# Mutational analysis of a minibinder against an Anaerolineae TIR domain

The target is a TIR domain-containing protein from Anaerolineae, and the sequence used may represent a single domain of it. The site considered here spans helices, strands and the loops that connect them.

Target sequence: MNDLVFLAYSFKDIRRARRLRESLRQHGLRVWPDRTLMPGTPDWKTQVQKRLAEAGCVVVILSKDAPLSRWVWQIAGDAHHRQIPILPVLMDGDAGHILLVELEGEDWFDLRWSKNYAREVRYLVDAIRQYTADATVTIKGR

Starting minibinder, 65 residues: SYFMDIYKELSEKAEKPNLTEEEIKEIKKIAKEALKEIKKKLKNPSPRSFFVMMILFLYFILKNN

Here is the predicted structure of the unmutated complex.
Amino acid sequence: MNDLVFLAYSFKDIRRARRLRESLRQHGLRVWPDRTLMPGTPDWKTQVQKRLAEAGCVVVILSKDAPLSRWVWQIAGDAHHRQIPILPVLMDGDAGHILLVELEGEDWFDLRWSKNYAREVRYLVDAIRQYTADATVTIKGR
Amino acid sequence: SYFMDIYKELSEKAEKPNLTEEEIKEIKKIAKEALKEIKKKLKNPSPRSFFVMMILFLYFILKNN
């Protein structure tokens, strides 16, 4: 069973990624990368592909910057090719009407609001555990 | 793939620091058309999580630019 959580994010979301990584680790999850990867680190491309192959899911931090990041799109495409589930996590931006109508009942998580953050993290953790373990079904209601 | 082709086109148009109104409109048109095609695929057998993420990406381009 692949039990690694691969965290994918735009370099503009480094602070959000650091916060989310800590939140997930406080719930006992294995999250990679351990720290911000920088282009130019030796072996980083090979390490990225190795870790992605070990991942049970990819958590994508969604912000107004994420869709403009070649890195995020590349990781999402690679995860899709490998049939690794992708869990979008909203941490910034406007996600209004489309989420209420088109994506109701799908796995996405809204961490933008401080009052909901802890609850949404728990929902996210439950979903991650489903994908990283041999479990049958967990359905997030919205 | 089709979705990486969309990314390449959108990212090239969107990476400019000072986009014109026409450039923003073109980006939104491309995203809107891609969103229609992705919504069709959500009705077919496929890994749903990837398409959910793609819909959110395109929606954010449309709403936040």

All structures, and all judgments of whether a mutation helps, harms or preserves binding, are computed rather than measured. Each variant is built on and compared with the incumbent, the best design so far. Mutations are always in the binder, and target residues are identified as such.

## Tyr7Ala/Ser49Ala

Our model estimates that Tyr7Ala/Ser49Ala diminishes binding. The mutations remove an aromatic ring from binder helix 1 and a hydroxyl from helix 3. Neither the starting design nor this variant can be placed reliably on the target, so contacts cannot explain the loss. The starting design remains the incumbent.

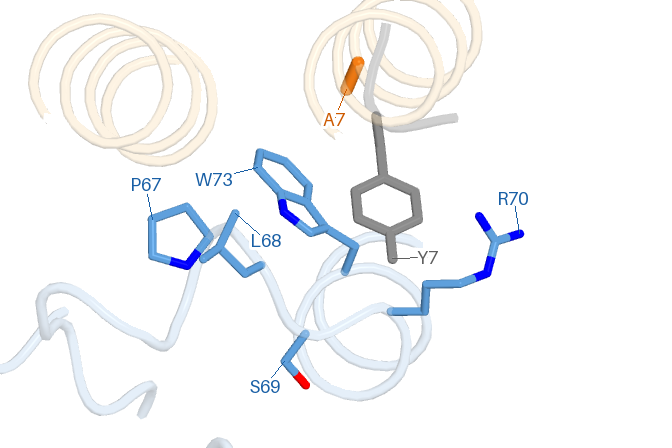
Tyr7Ala near target Leu68, Ser69 and Trp73, with the old side chain gray, the new one orange and target residues blue. Each close-up shows one of several predicted models, with close polar atoms joined by dashes; the text goes by what most predictions agree on, which may be fewer bonds.

## Phe3Leu/Met4Ile/Phe51Met

The predicted outcome for Phe3Leu/Met4Ile/Phe51Met, relative to the incumbent, is a loss. These exchanges in helices 1 and 3 keep the side chains hydrophobic but remove aromatic rings. The binding mode stays unresolved, and the mutations are dropped.

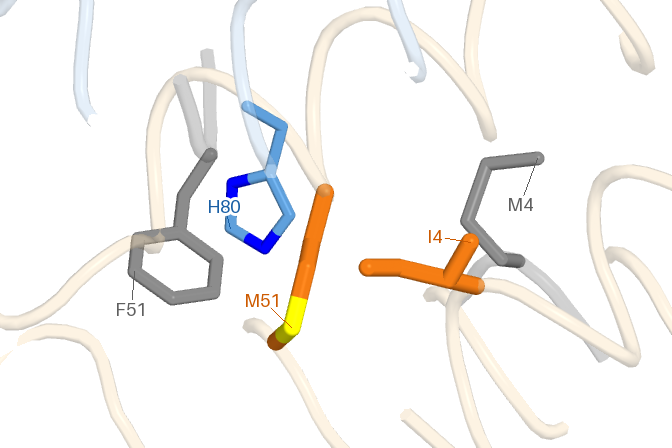
Met4Ile and Phe51Met near target His80, with the old binder superimposed on the new pose.

## Lys39Ala/Tyr59Phe/Lys63Pro

The Lys39Ala/Tyr59Phe/Lys63Pro variant is expected to bind less strongly and is discarded. It removes a charge from helix 2, and a hydroxyl and a charge from helix 3. Proline may disturb the end of helix 3, but there is no dependable complex to support that inference.

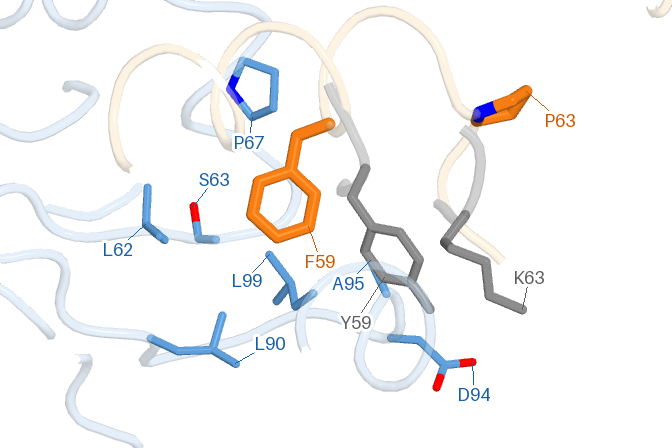
Tyr59Phe and Lys63Pro near target Asp94, Ala95 and Leu99.

## Glu15Lys/Ser46Arg

Our model suggests that Glu15Lys/Ser46Arg enhances recognition of the target, making this variant the incumbent. The binder now takes up a well-defined position, although neither Lys15 in helix 1 nor Arg46 in helix 3 touches the target consistently. Added positive charge may suit the acidic residues around the site, but direct contacts do not explain the gain.

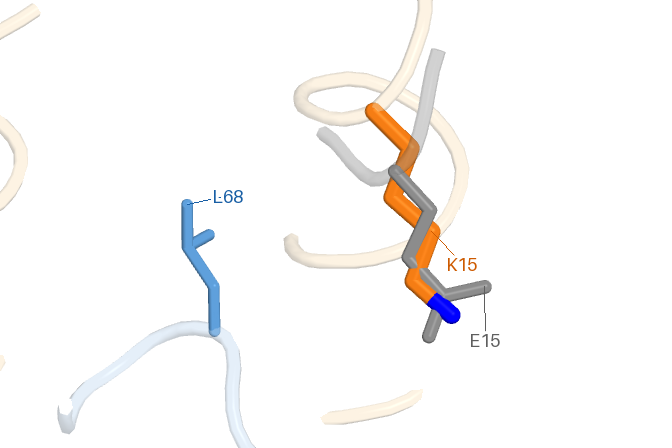
Glu15Lys, shown with target Leu68.

## Phe3Met/Met53Lys/Ile55Thr

The next change is Phe3Met/Met53Lys/Ile55Thr, and the computed outcome is a steep decline. In the incumbent, Phe3 rests against target His80, while in helix 3 Met53 meets target Ala76 and Ile86, and Ile55 meets target Leu103. The variant loses its defined placement, plausibly because burying a charge and a hydroxyl against nonpolar residues is costly. It is rejected.

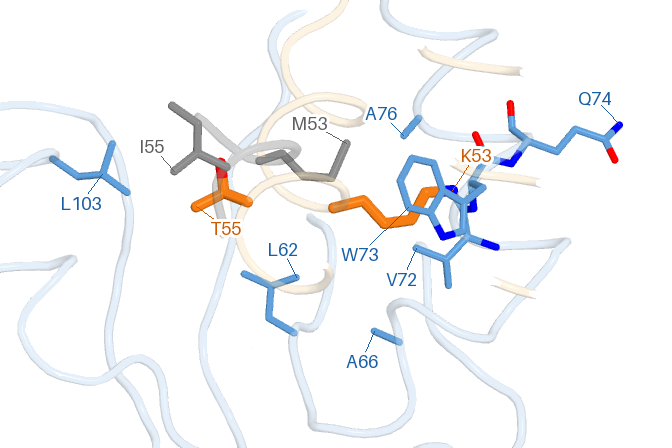
Met53Lys and Ile55Thr, superimposed on the earlier design's pose, near target Leu62, Trp73, Ala76 and Leu103.

## Ser11Gly/Tyr59Glu

Our model estimates that Ser11Gly/Tyr59Glu boosts binding, and both mutations are kept. In helix 1, Ser11 only grazes target Leu68, and glycine makes no lasting contact. Tyr59 lies against target Ile98, whereas Glu59 meets target Ala95, Gly96 and Leu99 and hydrogen bonds to the backbone of that glycine. A carboxylate suits exposed loop amides, which may explain the gain, though neither mutation is tested alone. Elsewhere, helix 1 loses contacts and binder Lys32 reaches target Glu102.

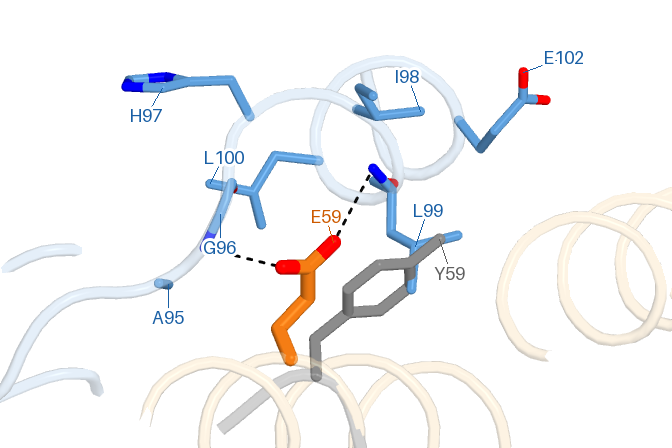
Tyr59Glu beside target residues Ala95 to Leu100.

## Lys63Gln

The predicted outcome for Lys63Gln is essentially a wash, so the incumbent stands. Lys63 touches target Asp94 and Ala95, forming a salt bridge with the aspartate. Glutamine lies against target Asp94 and Gly96 without that bridge, suggesting that the charge pair adds little net benefit.

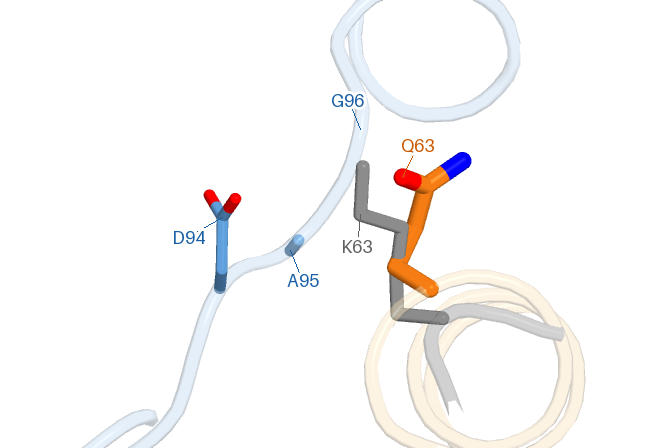
Lys63Gln beside target Asp94, Ala95 and Gly96.

## Lys32Glu/Ser49Asp/Leu56Tyr

The Lys32Glu/Ser49Asp/Leu56Tyr variant is expected to bind far less strongly and is rejected. In the incumbent, Lys32 in helix 2 contacts target Ile98, Leu99 and Glu102. In helix 3, Ser49 hydrogen bonds to the backbone of target Ile86, and Leu56 sits among target Leu62, Pro88 and Leu103. The variant cannot be placed reliably. The acidic target surface may repel the new carboxylates, or tyrosine may crowd the nonpolar patch.

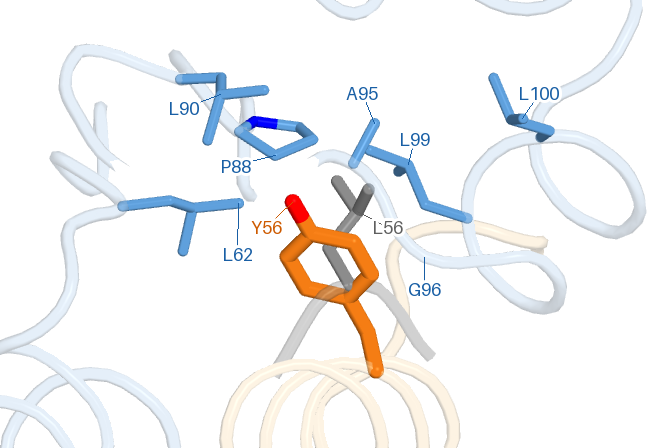
Leu56Tyr near target Leu62, Pro88, Leu90 and Leu99.

## Phe60Leu

Our model suggests that Phe60Leu improves recognition, and it is carried forward. Both side chains reach from helix 3 to target Leu62, Ser63, Leu90 and Gly93. Leucine gives up target Lys64, Asp92 and Ala95 and adds target Pro67, while binder Asn64 picks up target Lys64. The gain belongs to this single mutation, perhaps because the smaller side chain lets the helix settle more comfortably.

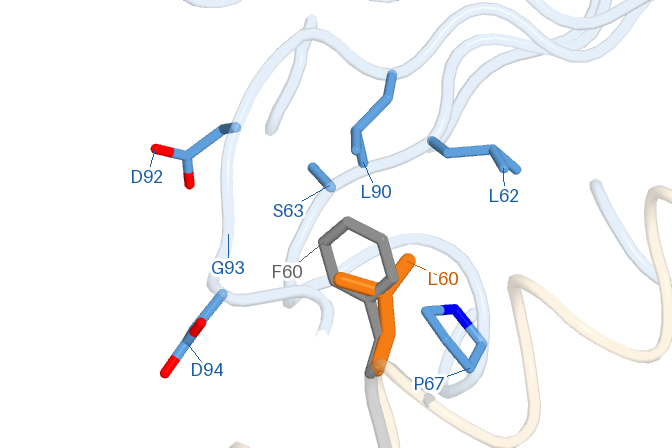
Phe60Leu among target Leu62, Ser63, Pro67 and Leu90.

## Met4Phe/Phe57Met/Asn64Leu

The binder next receives Met4Phe/Phe57Met/Asn64Leu, and predicted binding falls sharply. Position 4 loses target His80, and position 64 moves from target Lys64 to Leu68. In helix 3, Met57 keeps the phenylalanine's partners, target Leu62, Ala66, Pro67, Val72 and Trp73. The binder shifts, with helix 1 gaining contacts as helix 2 releases target Glu102. That rearrangement may underlie the loss, and the incumbent is retained.

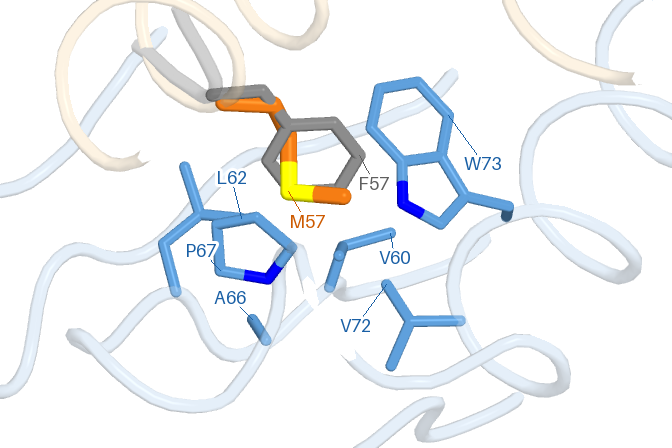
Phe57Met among target Leu62, Ala66, Pro67, Val72 and Trp73.

## Pro47Ser/Leu56Ile/Lys63Gln

By our model's estimate, Pro47Ser/Leu56Ile/Lys63Gln strengthens binding, and these helix 3 mutations are adopted. Ser47 loses the proline's marginal contact with target His80. Ile56 keeps target Leu62, Leu103 and Trp108 but releases target Pro88. Gln63 adds hydrogen bonds to the backbone of target Asp94 and Gly96, and binder Glu59 reaches target Leu100. Because Lys63Gln alone is neutral in an earlier background, the gain likely involves the other mutations or the changed context.

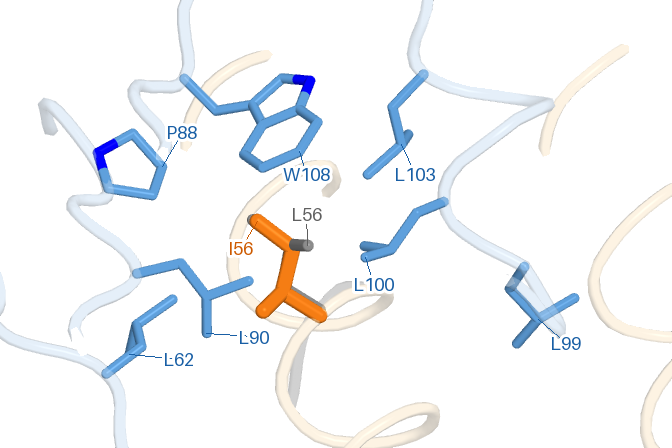
Leu56Ile among target Leu62, Pro88, Leu103 and Trp108.

## Glu59Tyr/Leu60Phe

Against the incumbent, the modelled outcome for Glu59Tyr/Leu60Phe is roughly even, and the pair is not kept. Glu59 by now hydrogen bonds to the backbone of target Ile98, Leu99 and Leu100, whereas tyrosine merely leans on target Leu99. Phe60 extends to target Gly93, Asp94 and Ala95. This wider coverage may offset the lost bonds, implying that the preference at position 60 depends on its surroundings.

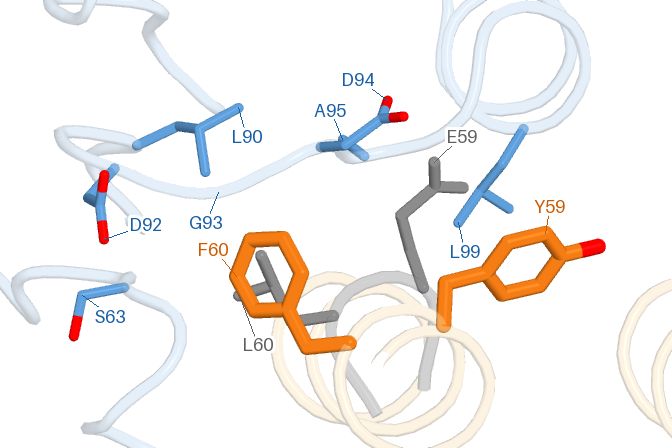
Leu60Phe and Glu59Tyr near target Leu90, Gly93, Ala95 and Leu99.

## Glu59Asn/Ile61Trp

The Glu59Asn/Ile61Trp variant is predicted to bind much more weakly and is discarded. Asn59 trades the glutamate's hydrogen bonds for bonding to the backbone of target Ala95. Further along helix 3, Trp61 keeps target Pro67 and adds target Leu68. Binder Lys28 and Leu58 both release target Leu99, so a looser hold on that loop is a plausible cause, although tryptophan's bulk may also contribute.

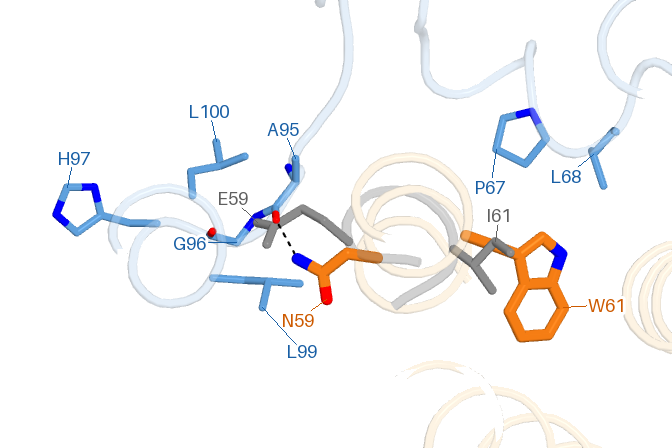
Glu59Asn and Ile61Trp near target Pro67, Leu68, Ala95 and Leu99.

## Arg46Pro/Ile56Leu/Glu59Tyr

Our model suggests that Arg46Pro/Ile56Leu/Glu59Tyr severely hinders recognition, so the incumbent stays. Arg46 now contacts target Pro85 and Tyr131 and forms a salt bridge with target Asp134, all of which proline forfeits. Leu56 adds target Pro88 and Leu99, but Tyr59 again lacks backbone hydrogen bonds. Losing polar anchors toward both ends of helix 3 may outweigh the extra packing.

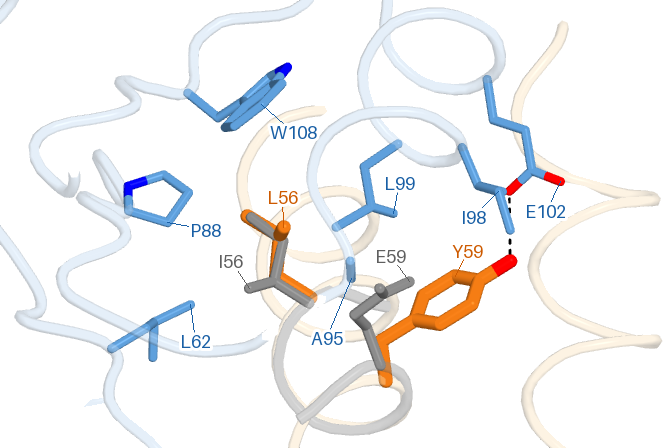
Ile56Leu and Glu59Tyr near target Leu62, Pro88, Ala95 and Leu99.

## Arg48Gln/Phe50Leu/Glu59Asp

Helix 3 is altered by Arg48Gln/Phe50Leu/Glu59Asp, and the computed outcome is a large decline. Gln48 loses the salt bridge to target Glu106, while Leu50 retains target Ala76, His80 and Ile86. Asp59 still bonds to the backbone, at target Gly96, Leu99 and Leu100, but binder Leu60 releases target Leu62 and Lys64. The missing charge pair or the shorter side chains could be responsible. None of the mutations is kept.

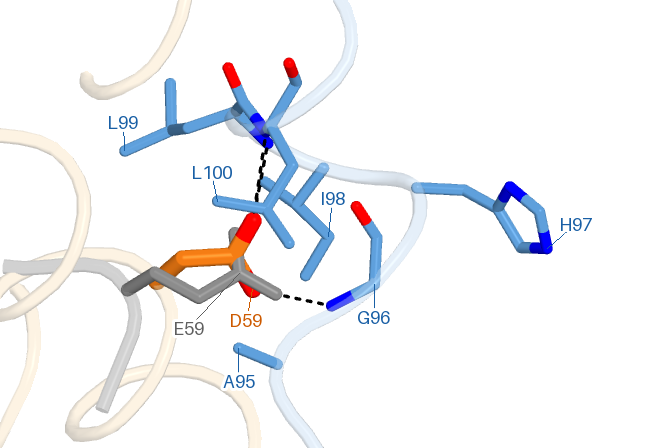
Glu59Asp beside target residues Ala95 to Leu100.

## Ile30Lys/Ser49Arg/Phe57Met

Our model estimates that Ile30Lys/Ser49Arg/Phe57Met increases binding, giving a new incumbent. Position 30 in helix 2 has no persistent target contact before or after. Arg49 gives up the serine's backbone bond to target Ile86 but reaches target Leu87, forms a salt bridge with target Asp107 and hydrogen bonds to target Tyr131. Met57 loses only target Val72. The arginine is the likeliest contributor, though it is not tested alone.

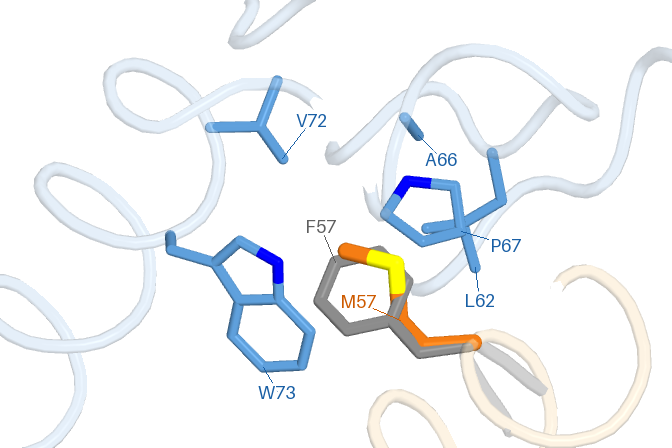
Phe57Met near target Leu62, Ala66, Pro67, Val72 and Trp73.

## Met4Asn/Phe50Trp/Ile56Leu

The predicted outcome for Met4Asn/Phe50Trp/Ile56Leu is a loss, leaving the incumbent in place. Asn4 drops a faint contact with target His80, Trp50 adds target Gly77, and Leu56 keeps the isoleucine's partners. These local changes explain little. Binder Lys28, Leu58 and Glu59 each lose an interaction with target Leu99, which may point to an indirect effect.

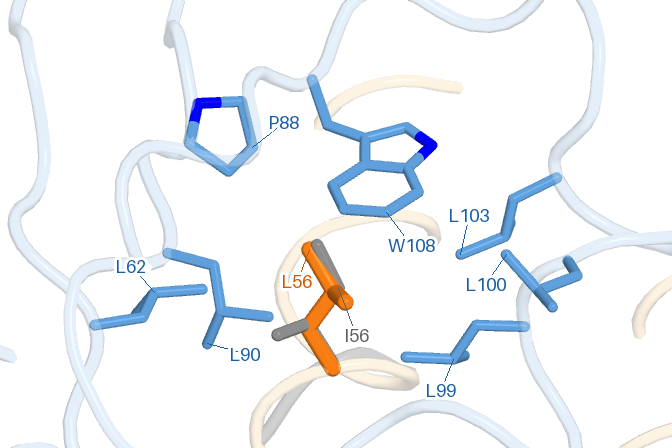
Ile56Leu among target Leu62, Leu99, Leu103 and Trp108.

## Arg49Leu/Gln63Tyr

The Arg49Leu/Gln63Tyr variant is expected to bind about as strongly as the incumbent and does not replace it. Leu49 loses the salt bridge and hydrogen bond but lies against target Pro85, Ile86, Leu87 and Tyr131. Tyr63 exchanges backbone bonding for broader contact with target Asp94, Ala95 and Gly96. Nonpolar packing may therefore substitute for polar interactions at these positions.

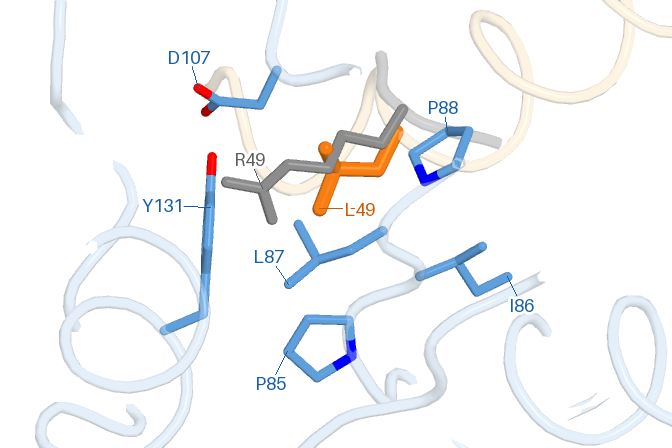
Arg49Leu near target Pro85, Ile86, Leu87, Asp107 and Tyr131.

## Ala31Ile/Met53Phe

Our model suggests that Ala31Ile/Met53Phe impairs recognition, and the pair is dropped. In helix 2, position 31 moves from target Leu99 to Ile98. Phe53 keeps target Val60, Leu62, Trp73, Ala76 and Pro88 and adds target Val72. The larger side chains may displace their neighbours, since binder Lys28 and Ile55 release target Leu99 and binder Lys32 loses its salt bridge to target Glu102.

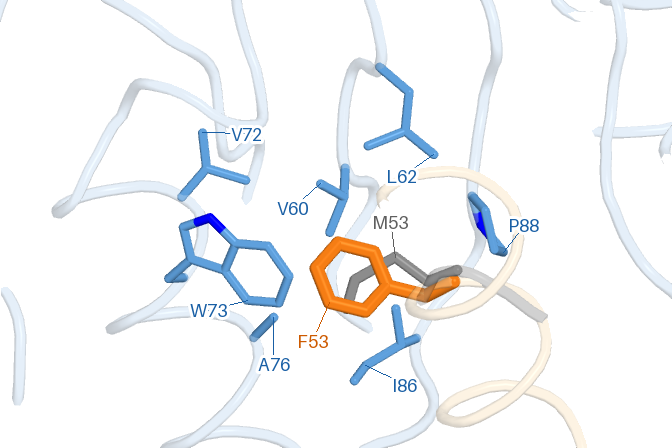
Met53Phe among target Val60, Leu62, Val72, Trp73 and Ala76.

## Final design and interface requirements

The best design overall is the Ile30Lys/Ser49Arg/Phe57Met variant, which has a confidently modelled interface and is predicted to bind far better than the starting design. In total it carries Ser11Gly, Glu15Lys, Ile30Lys, Ser46Arg, Pro47Ser, Ser49Arg, Leu56Ile, Phe57Met, Tyr59Glu, Phe60Leu and Lys63Gln.

Final sequence: SYFMDIYKELGEKAKKPNLTEEEIKEIKKKAKEALKEIKKKLKNPRSRRFFVMMIIMLELILQNN

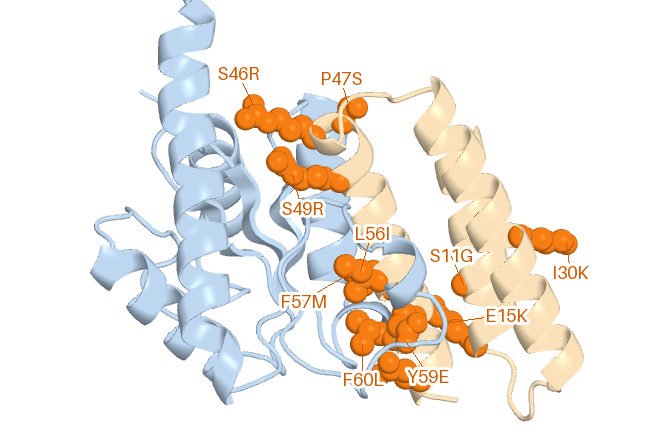
The final complex, with the target pale blue, the binder pale orange and side chains that differ from the start as orange spheres.

The predictions favor a hydrophobic helix 3, with binder Phe50, Val52, Met53, Ile55, Ile56, Met57 and Leu60 covering the surface around target Leu62, Trp73, Ala76, Leu103 and Trp108. Moderately sized nonpolar side chains generally suit the centre. Most mutations are tested in groups, however, and even the isolated benefit of Leu60 may depend on context.

Around this core, the predictions favor glutamate at binder position 59, bonding to the backbone of target Leu99 and Leu100, although tyrosine is tolerated alongside Phe60. Basic side chains suit the acidic rim: binder Lys32 pairs with target Glu102, binder Lys39 and Arg48 with target Glu106, and binder Arg46 with target Asp134. Position 49 accepts arginine or leucine, and position 63 accepts lysine, glutamine or tyrosine.

The modelled losses argue against polar or bulkier residues in the core, acidic residues facing the acidic rim, shorter side chains at position 59, and changes that pull the binder away from target Leu99 and Glu102 without compensating contacts.